Researcher: The surface in question is a stretch of beta strand, with a neighbouring helix and loops, on a DUF192 domain-containing protein from Rhizobium. A 76-residue minibinder covers it.

The target sequence is: MLRMFGYVTADDTVHFPTASLVVTQREVHTTFSVEVATSAEQIARGLMFRESMDDRSGMLFVLAKPQKVSMWMKNTPLALDMIFADVDGNVKFIQRDTQPYSEELISYGDDIQYVLELNAGTASKLKISKEARISSLGLVPPR

The starting binder is: MKMTREELKEELMEEFGSFSKEELKELIDEASKAGDERVEKIRKKFRYFMEEGSAFFFSDEDMSVLADALKEIEEE

Co-folded model of the target and the binder:
């Protein structure tokens, strides 16, 4: 379907499939409904321009291979907790309470397979630490 | 005493977690002086990140490319 000339609504909506994701901290399991970013377009958009997100929602970035990654908050109004995990879903690094709109790089010095973004404060409320593990059927193997 | 290519690569990998966006830009711009097409691919990826992206990826191969280019410039 072609857009009408003269009335360009720049609707470049990026569609994200959703998945159920479990964060396990000791014996506590917490389930989130996450949008999944895997394509270049999905990863580039991320949570940019999102003004709200439900408490048990998030975004899971799935990298093509384990590698180093830098993230930032450009064009991102939400404050986030960013959780960096290895290929087995083991949490390696948590950046809490990101500054909305910041263009400062957020990096971890070793290879990462997944980045999970949640609303800021979630990691503290759930006591998520580097002992935590993430899992999602078909994306991140269960423990 | 000058670093070998492998030593320079290891240094870049160790410093990755502390680079600012300005430091990454300077590193890539310096490496691009070698005229290596592989560095140009990295530079385009970085520009896309700076303009549109949420994430920038740096593989082991990218670090090797940068180290090679920087050593070539040093040896000119």
């Amino acid at each position: 379907m072609l857009r009408m000339f003269g009335y360009v609504t720049a609707d470049d909506t990026v569609h994200f499939p959703t998945a159920s994701l479990v964060v396990t901290q000791r014996e506590v399991h917490t389930t989130f409904s996450v949008e999944v970013a895997t394509s270049a377009e999905q990863i580039a958009r991320g949570l940019m321009f999102r003004e709200s997100m439900d408490d048990r929602s998030g975004m899971l970035f799935v990298l093509a291979k384990p590698q180093k990654v830098s993230m930032w908050m450009k064009n991102t109004p939400l404050a986030l907790d960013m959780i960096f995990a290895d290929v087995d879903g083991n949490v390696k690094f948590i950046q809490r309470d990101t500054q909305p709109y910041s263009e400062e790089l957020i990096s971890y010095g070793d290879d990462i397979q997944y980045v999970l973004e949640l609303n800021a404060g979630t990691a503290s409320k759930l006591k998520i630490s580097k002992e935590a593990r993430i899992s999602s059927l078909g994306l991140v193997p269960p423990r | 005493m000058k670093m070998t290519r492998e030593e320079l690569k290891e240094e870049l990998m160790e410093e990755f977690g502390s680079f600012s966006k300005e430091e990454l830009k300077e590193l890539i711009d310096e490496a691009s002086k070698a005229g290596d097409e592989r560095v140009e691919k990295i530079r385009k990826k970085f520009r896309y990140f700076m303009e549109e992206g949420s994430a920038f990826f740096f593989s082991d191969e990218d670090m090797s490319v940068l180290a090679d280019a920087l050593k070539e410039i040093e040896e000119e």

How do they fit together?

Modeller: The binder's strand pairs with the target's through backbone hydrogen bonds to K68 and S70. The loop before it bonds to target A44, R45 and W72, while binder helices add side-chain contacts. All structures and outcomes here are computed, and none comes from an experiment.

Researcher: What does F to R at position 19, in a binder loop, do?

Modeller: It is predicted to be severely damaging. F19 only grazes target L105, yet with arginine no reliable complex emerges. So light a contact hardly explains this; perhaps the binder's own fold needs a hydrophobic residue here.

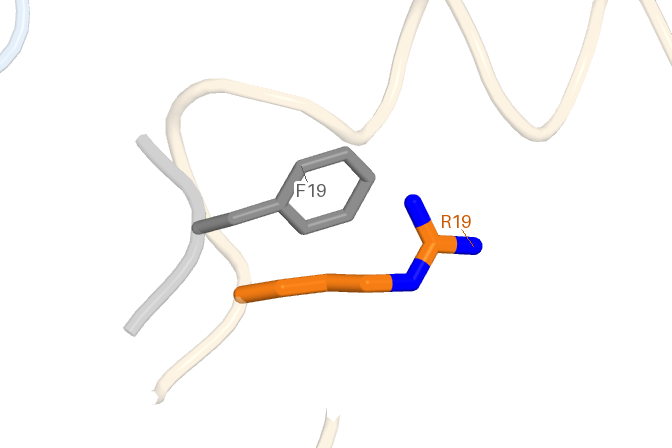
F to R at position 19, with no target residue near enough to draw; close-ups show the old side chain in gray, the new in orange and target residues in blue. These views use one predicted model apiece and draw its polar contacts as dashes; the text follows the consensus of the predictions, so the two can differ.

Researcher: And F to L at position 19?

Modeller: This mutation is predicted to be tolerated, with essentially no change. Leucine brushes target L105 just as phenylalanine does, suggesting that hydrophobic character matters more than the ring. With no gain, F19 stays.

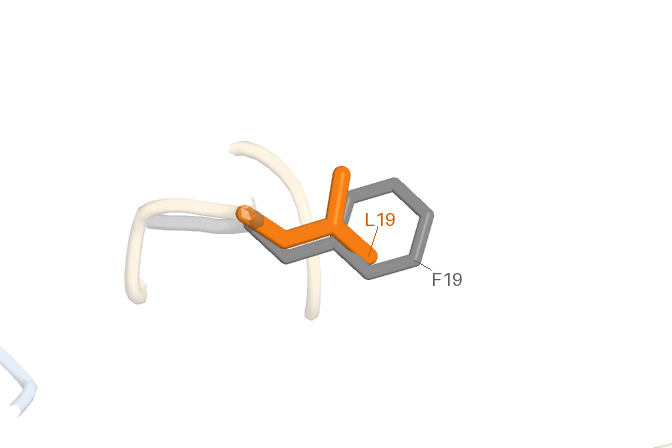
F to L at position 19, with no target residue near enough to draw.

Researcher: What about A to L at position 55, in the binder's strand?

Modeller: That is predicted to be very damaging. A55 rests against target M71, whereas the leucine variant has no dependable placement. The larger side chain probably crowds the space where the strands meet.

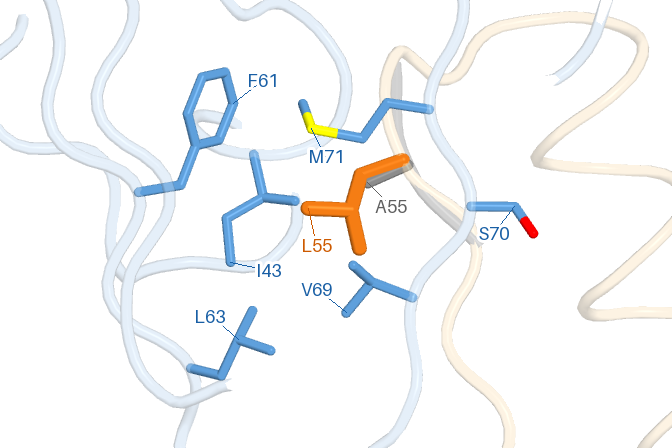
A to L at position 55, with target I43, F61, V69 and M71.

Researcher: The next step is F to Y at position 16, in the binder's first helix.

Modeller: The prediction is that it is strongly damaging. F16 lies against target K68 and V69, and tyrosine leaves the binding arrangement uncertain. The added hydroxyl may lack room or a hydrogen-bond partner among those hydrocarbon surfaces.

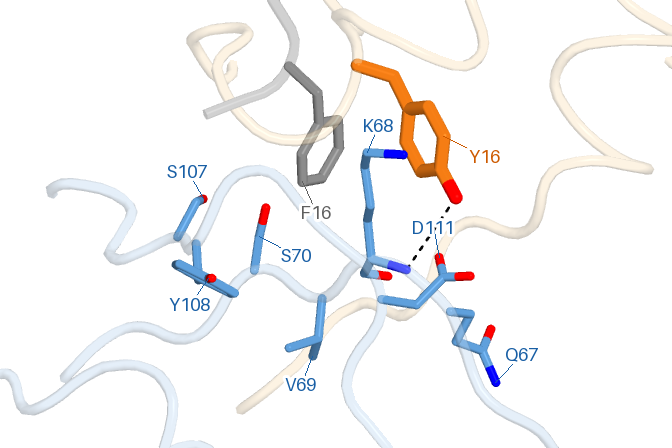
F to Y at position 16, with target K68, V69 and S70.

Researcher: How does G to S at position 53, in the loop before the strand, fare?

Modeller: It too is predicted to be highly damaging. The backbone of G53 hydrogen-bonds to target W72, but serine yields no convincing complex. Glycine can adopt backbone angles that strain other residues, and this loop may depend on them.

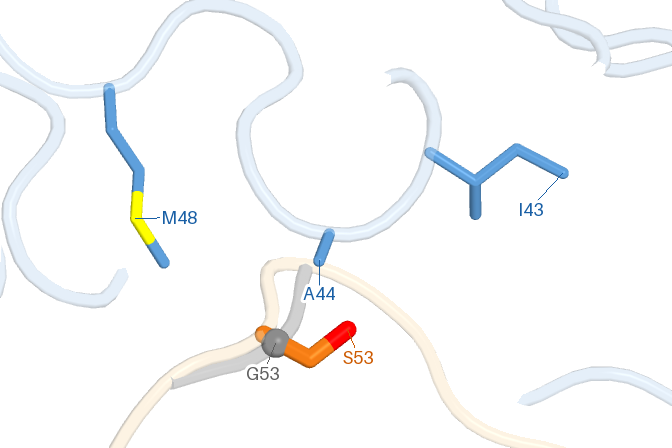
G to S at position 53, with target I43, A44 and M48.

Researcher: And E to S at position 61, in the binder's fourth helix?

Modeller: It is predicted to be severely damaging. E61 has no lasting contact with the target, yet the serine variant cannot be placed with confidence. The contacts offer no explanation.

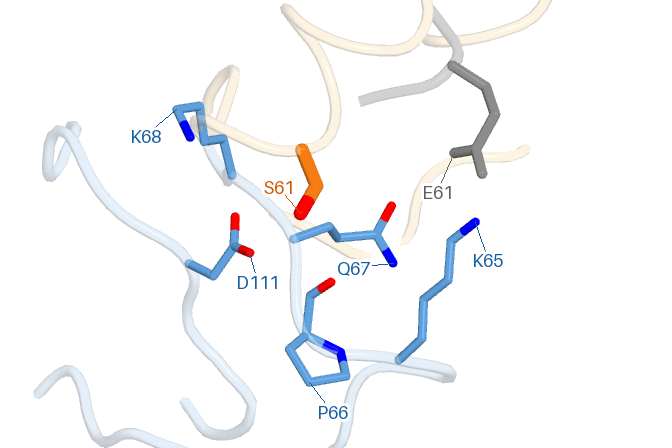
E to S at position 61, overlaid on the earlier design's pose, with target K65, Q67 and K68.

Researcher: What follows from F to D at position 49, in the third helix?

Modeller: A strongly damaging effect is predicted. F49 nestles against target W72 and L105, and with aspartate the model finds no trustworthy fit. A short, charged side chain is likely a poor partner for two hydrophobic residues.

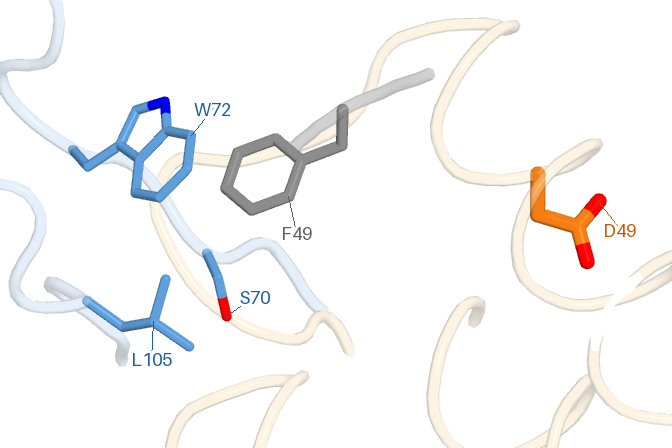
F to D at position 49, overlaid on the earlier design's pose, with target S70, W72 and L105.

Researcher: What about F to L at position 58, in the strand?

Modeller: This is predicted to be advantageous. Leucine keeps the backbone hydrogen bond to target K68, and binder M63 now also leans on that lysine. Removing the ring may let the fourth helix settle closer. The variant becomes the best design so far, and L58 is carried forward.

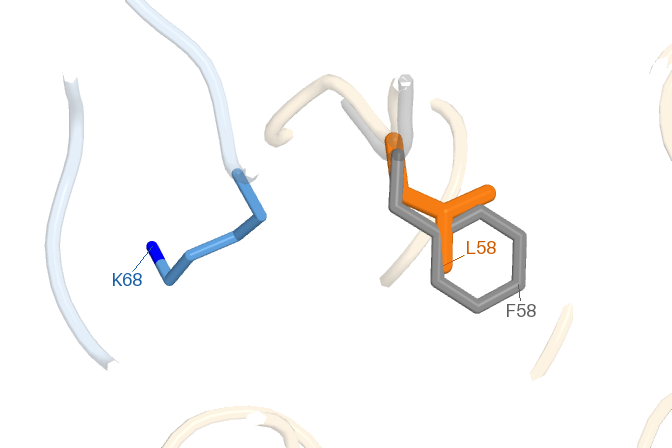
F to L at position 58, with target K68.

Researcher: On that background, what does E to Q at position 61 do?

Modeller: Against the best design so far, it is predicted to be very damaging. E61 has no steady partner on the target, but glutamine leaves no credible complex. Both replacements remove a negative charge, which might stabilise the helix or attract the nearby target K65 and K68, though no contact shows this.

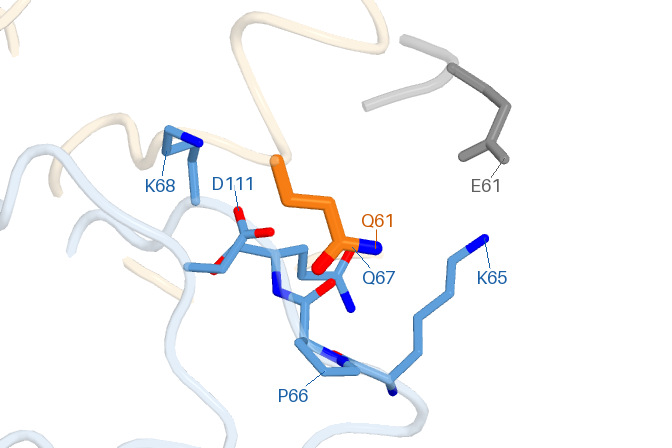
E to Q at position 61, overlaid on the earlier design's pose, with target K65, Q67 and K68.

Researcher: And F to Y at position 49?

Modeller: That mutation is predicted to be highly damaging. Phenylalanine sits on target W72 and L105, while tyrosine gives no settled binding position. Aromaticity alone seems insufficient, perhaps because the site cannot accommodate a polar tip.

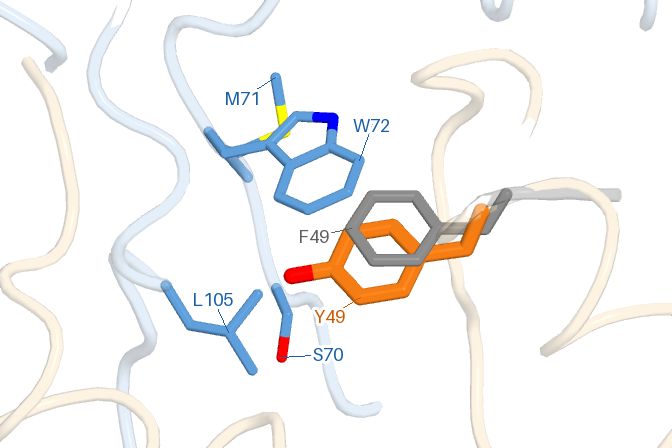
F to Y at position 49, overlaid on the earlier design's pose, with target S70, M71, W72 and L105.

Researcher: How about A to S at position 55?

Modeller: It is predicted to be damaging. Serine still touches target M71, but binder S54 trades its hydrogen bonds to the backbone of target A44 and R45 for one to I43. Together with the leucine result, this suggests that the position needs something both small and nonpolar.

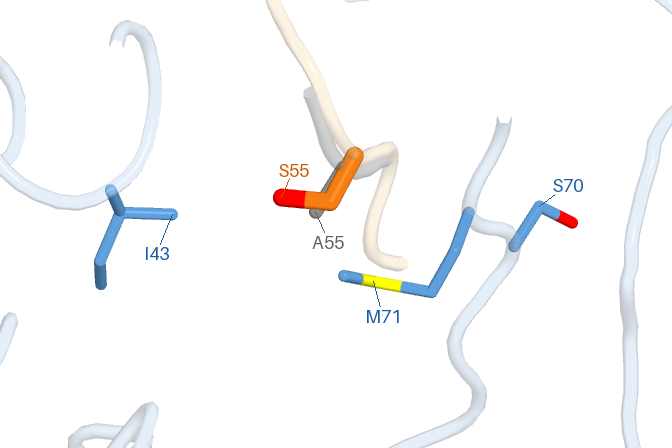
A to S at position 55, with target I43, S70 and M71.

Researcher: The next step is F to M at position 56, also in the strand.

Modeller: The predicted effect is damaging. The backbone bond to target S70 survives, and binder M13 picks up a contact with target K68. However, binder S54 again swaps its bonds to the A44 and R45 backbone for one to I43. The rigid ring may brace the strand and loop better than flexible methionine.

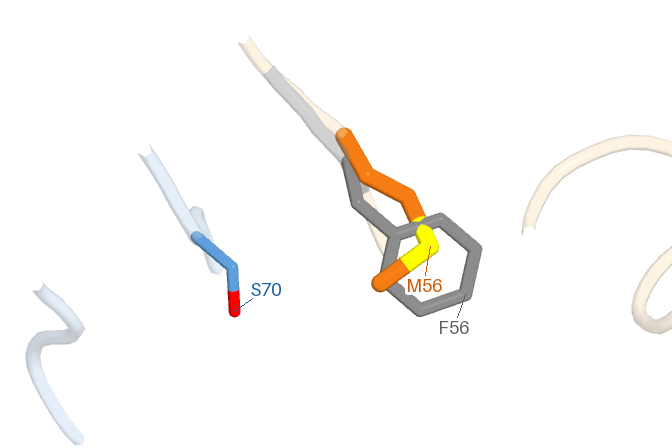
F to M at position 56, with target S70.

Researcher: What does F to L at position 49 give?

Modeller: It is predicted to be severely damaging. In place of phenylalanine's contacts with target W72 and L105, there is no reliable complex. Taken with aspartate and tyrosine, leucine suggests that this patch needs a flat, wholly nonpolar ring. The best design so far keeps F49.

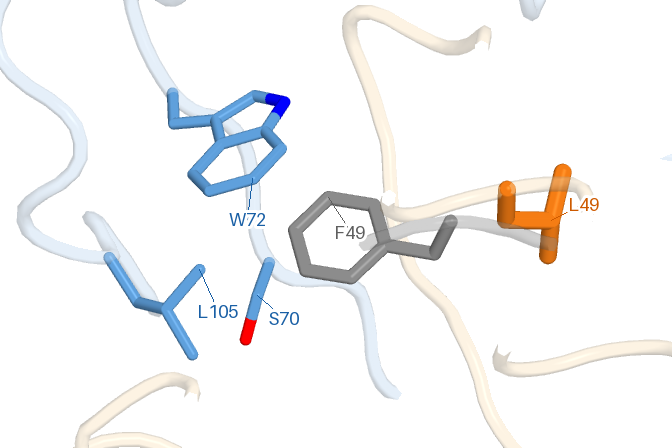
F to L at position 49, with target S70, W72 and L105.

Researcher: And F to K at position 56?

Modeller: The prediction is strongly damaging. F56 pairs with target S70 through its backbone, but the lysine variant has no clear placement. Lysine could make the same bond, so the likely cause is losing the ring, as with methionine, compounded by the added charge.

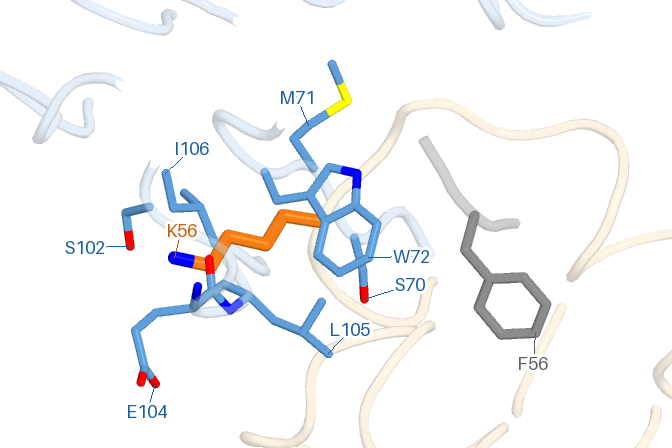
F to K at position 56, overlaid on the earlier design's pose, with target S70, W72 and L105.

Researcher: What about K to N at position 21, in the second helix?

Modeller: This is predicted to be very damaging. K21 forms a salt bridge with target E103 and lies against L105, whereas asparagine leaves the complex unresolved. Being short and neutral, it probably replaces neither interaction.

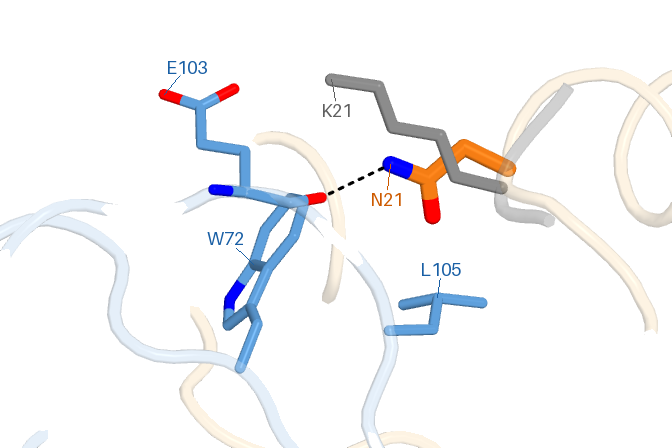
K to N at position 21, with target W72, E103 and L105.

Researcher: How does F to S at position 57, in the strand, fare?

Modeller: It is predicted to be advantageous. F57 presses against target I43, L63, Q67 and V69. Serine gives up I43 and L63, stays in touch with Q67 and V69, and adds a hydrogen bond to Q67. That bond, or relief from crowding, may outweigh the lost hydrophobic contact. S57 is kept.

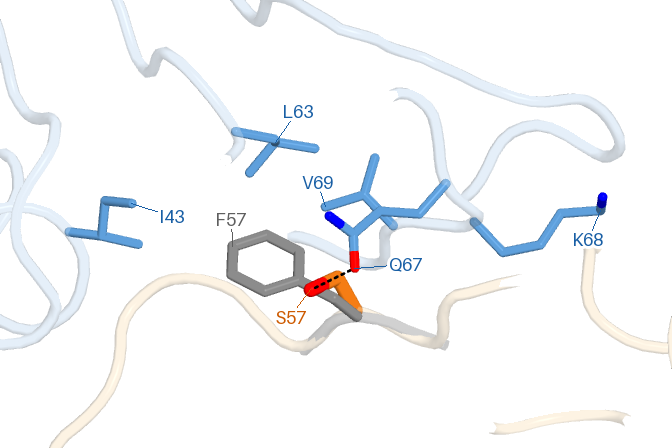
F to S at position 57, with target I43, L63, Q67 and V69.

Researcher: Which design comes out best overall?

Modeller: The one combining F to L at position 58 with F to S at position 57. Its interface is modelled with confidence, and the pair is predicted to be strongly advantageous over the start.

Its sequence is: MKMTREELKEELMEEFGSFSKEELKELIDEASKAGDERVEKIRKKFRYFMEEGSAFSLSDEDMSVLADALKEIEEE

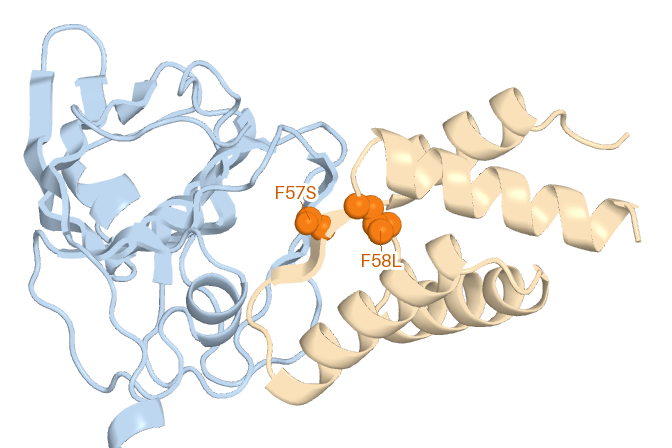
The final complex, with the target in pale blue, the binder in pale orange and side chains that differ from the start as orange spheres.

Researcher: So what does this target want from a binder?

Modeller: The predictions favor a strand paired with target K68 and S70, with small, nonpolar A55 against target M71 and phenylalanine at binder position 56. Beside these, they prefer less bulk: serine at 57, bonding to target Q67, and leucine at 58. The preceding loop does best with G53, and with S54 bonded to the backbone of target A44 and R45.

Around the strand, they favor binder F16 on target K68 and V69, F49 on target W72 and L105, and K21 reaching target E103. They also favor a hydrophobic residue at binder position 19 and glutamate at 61, despite little direct contact. They disfavor tyrosine at 16 or 49, losing the ring at 49 or 56, bulk or polarity at 55, and removing the charge at 21 or 61.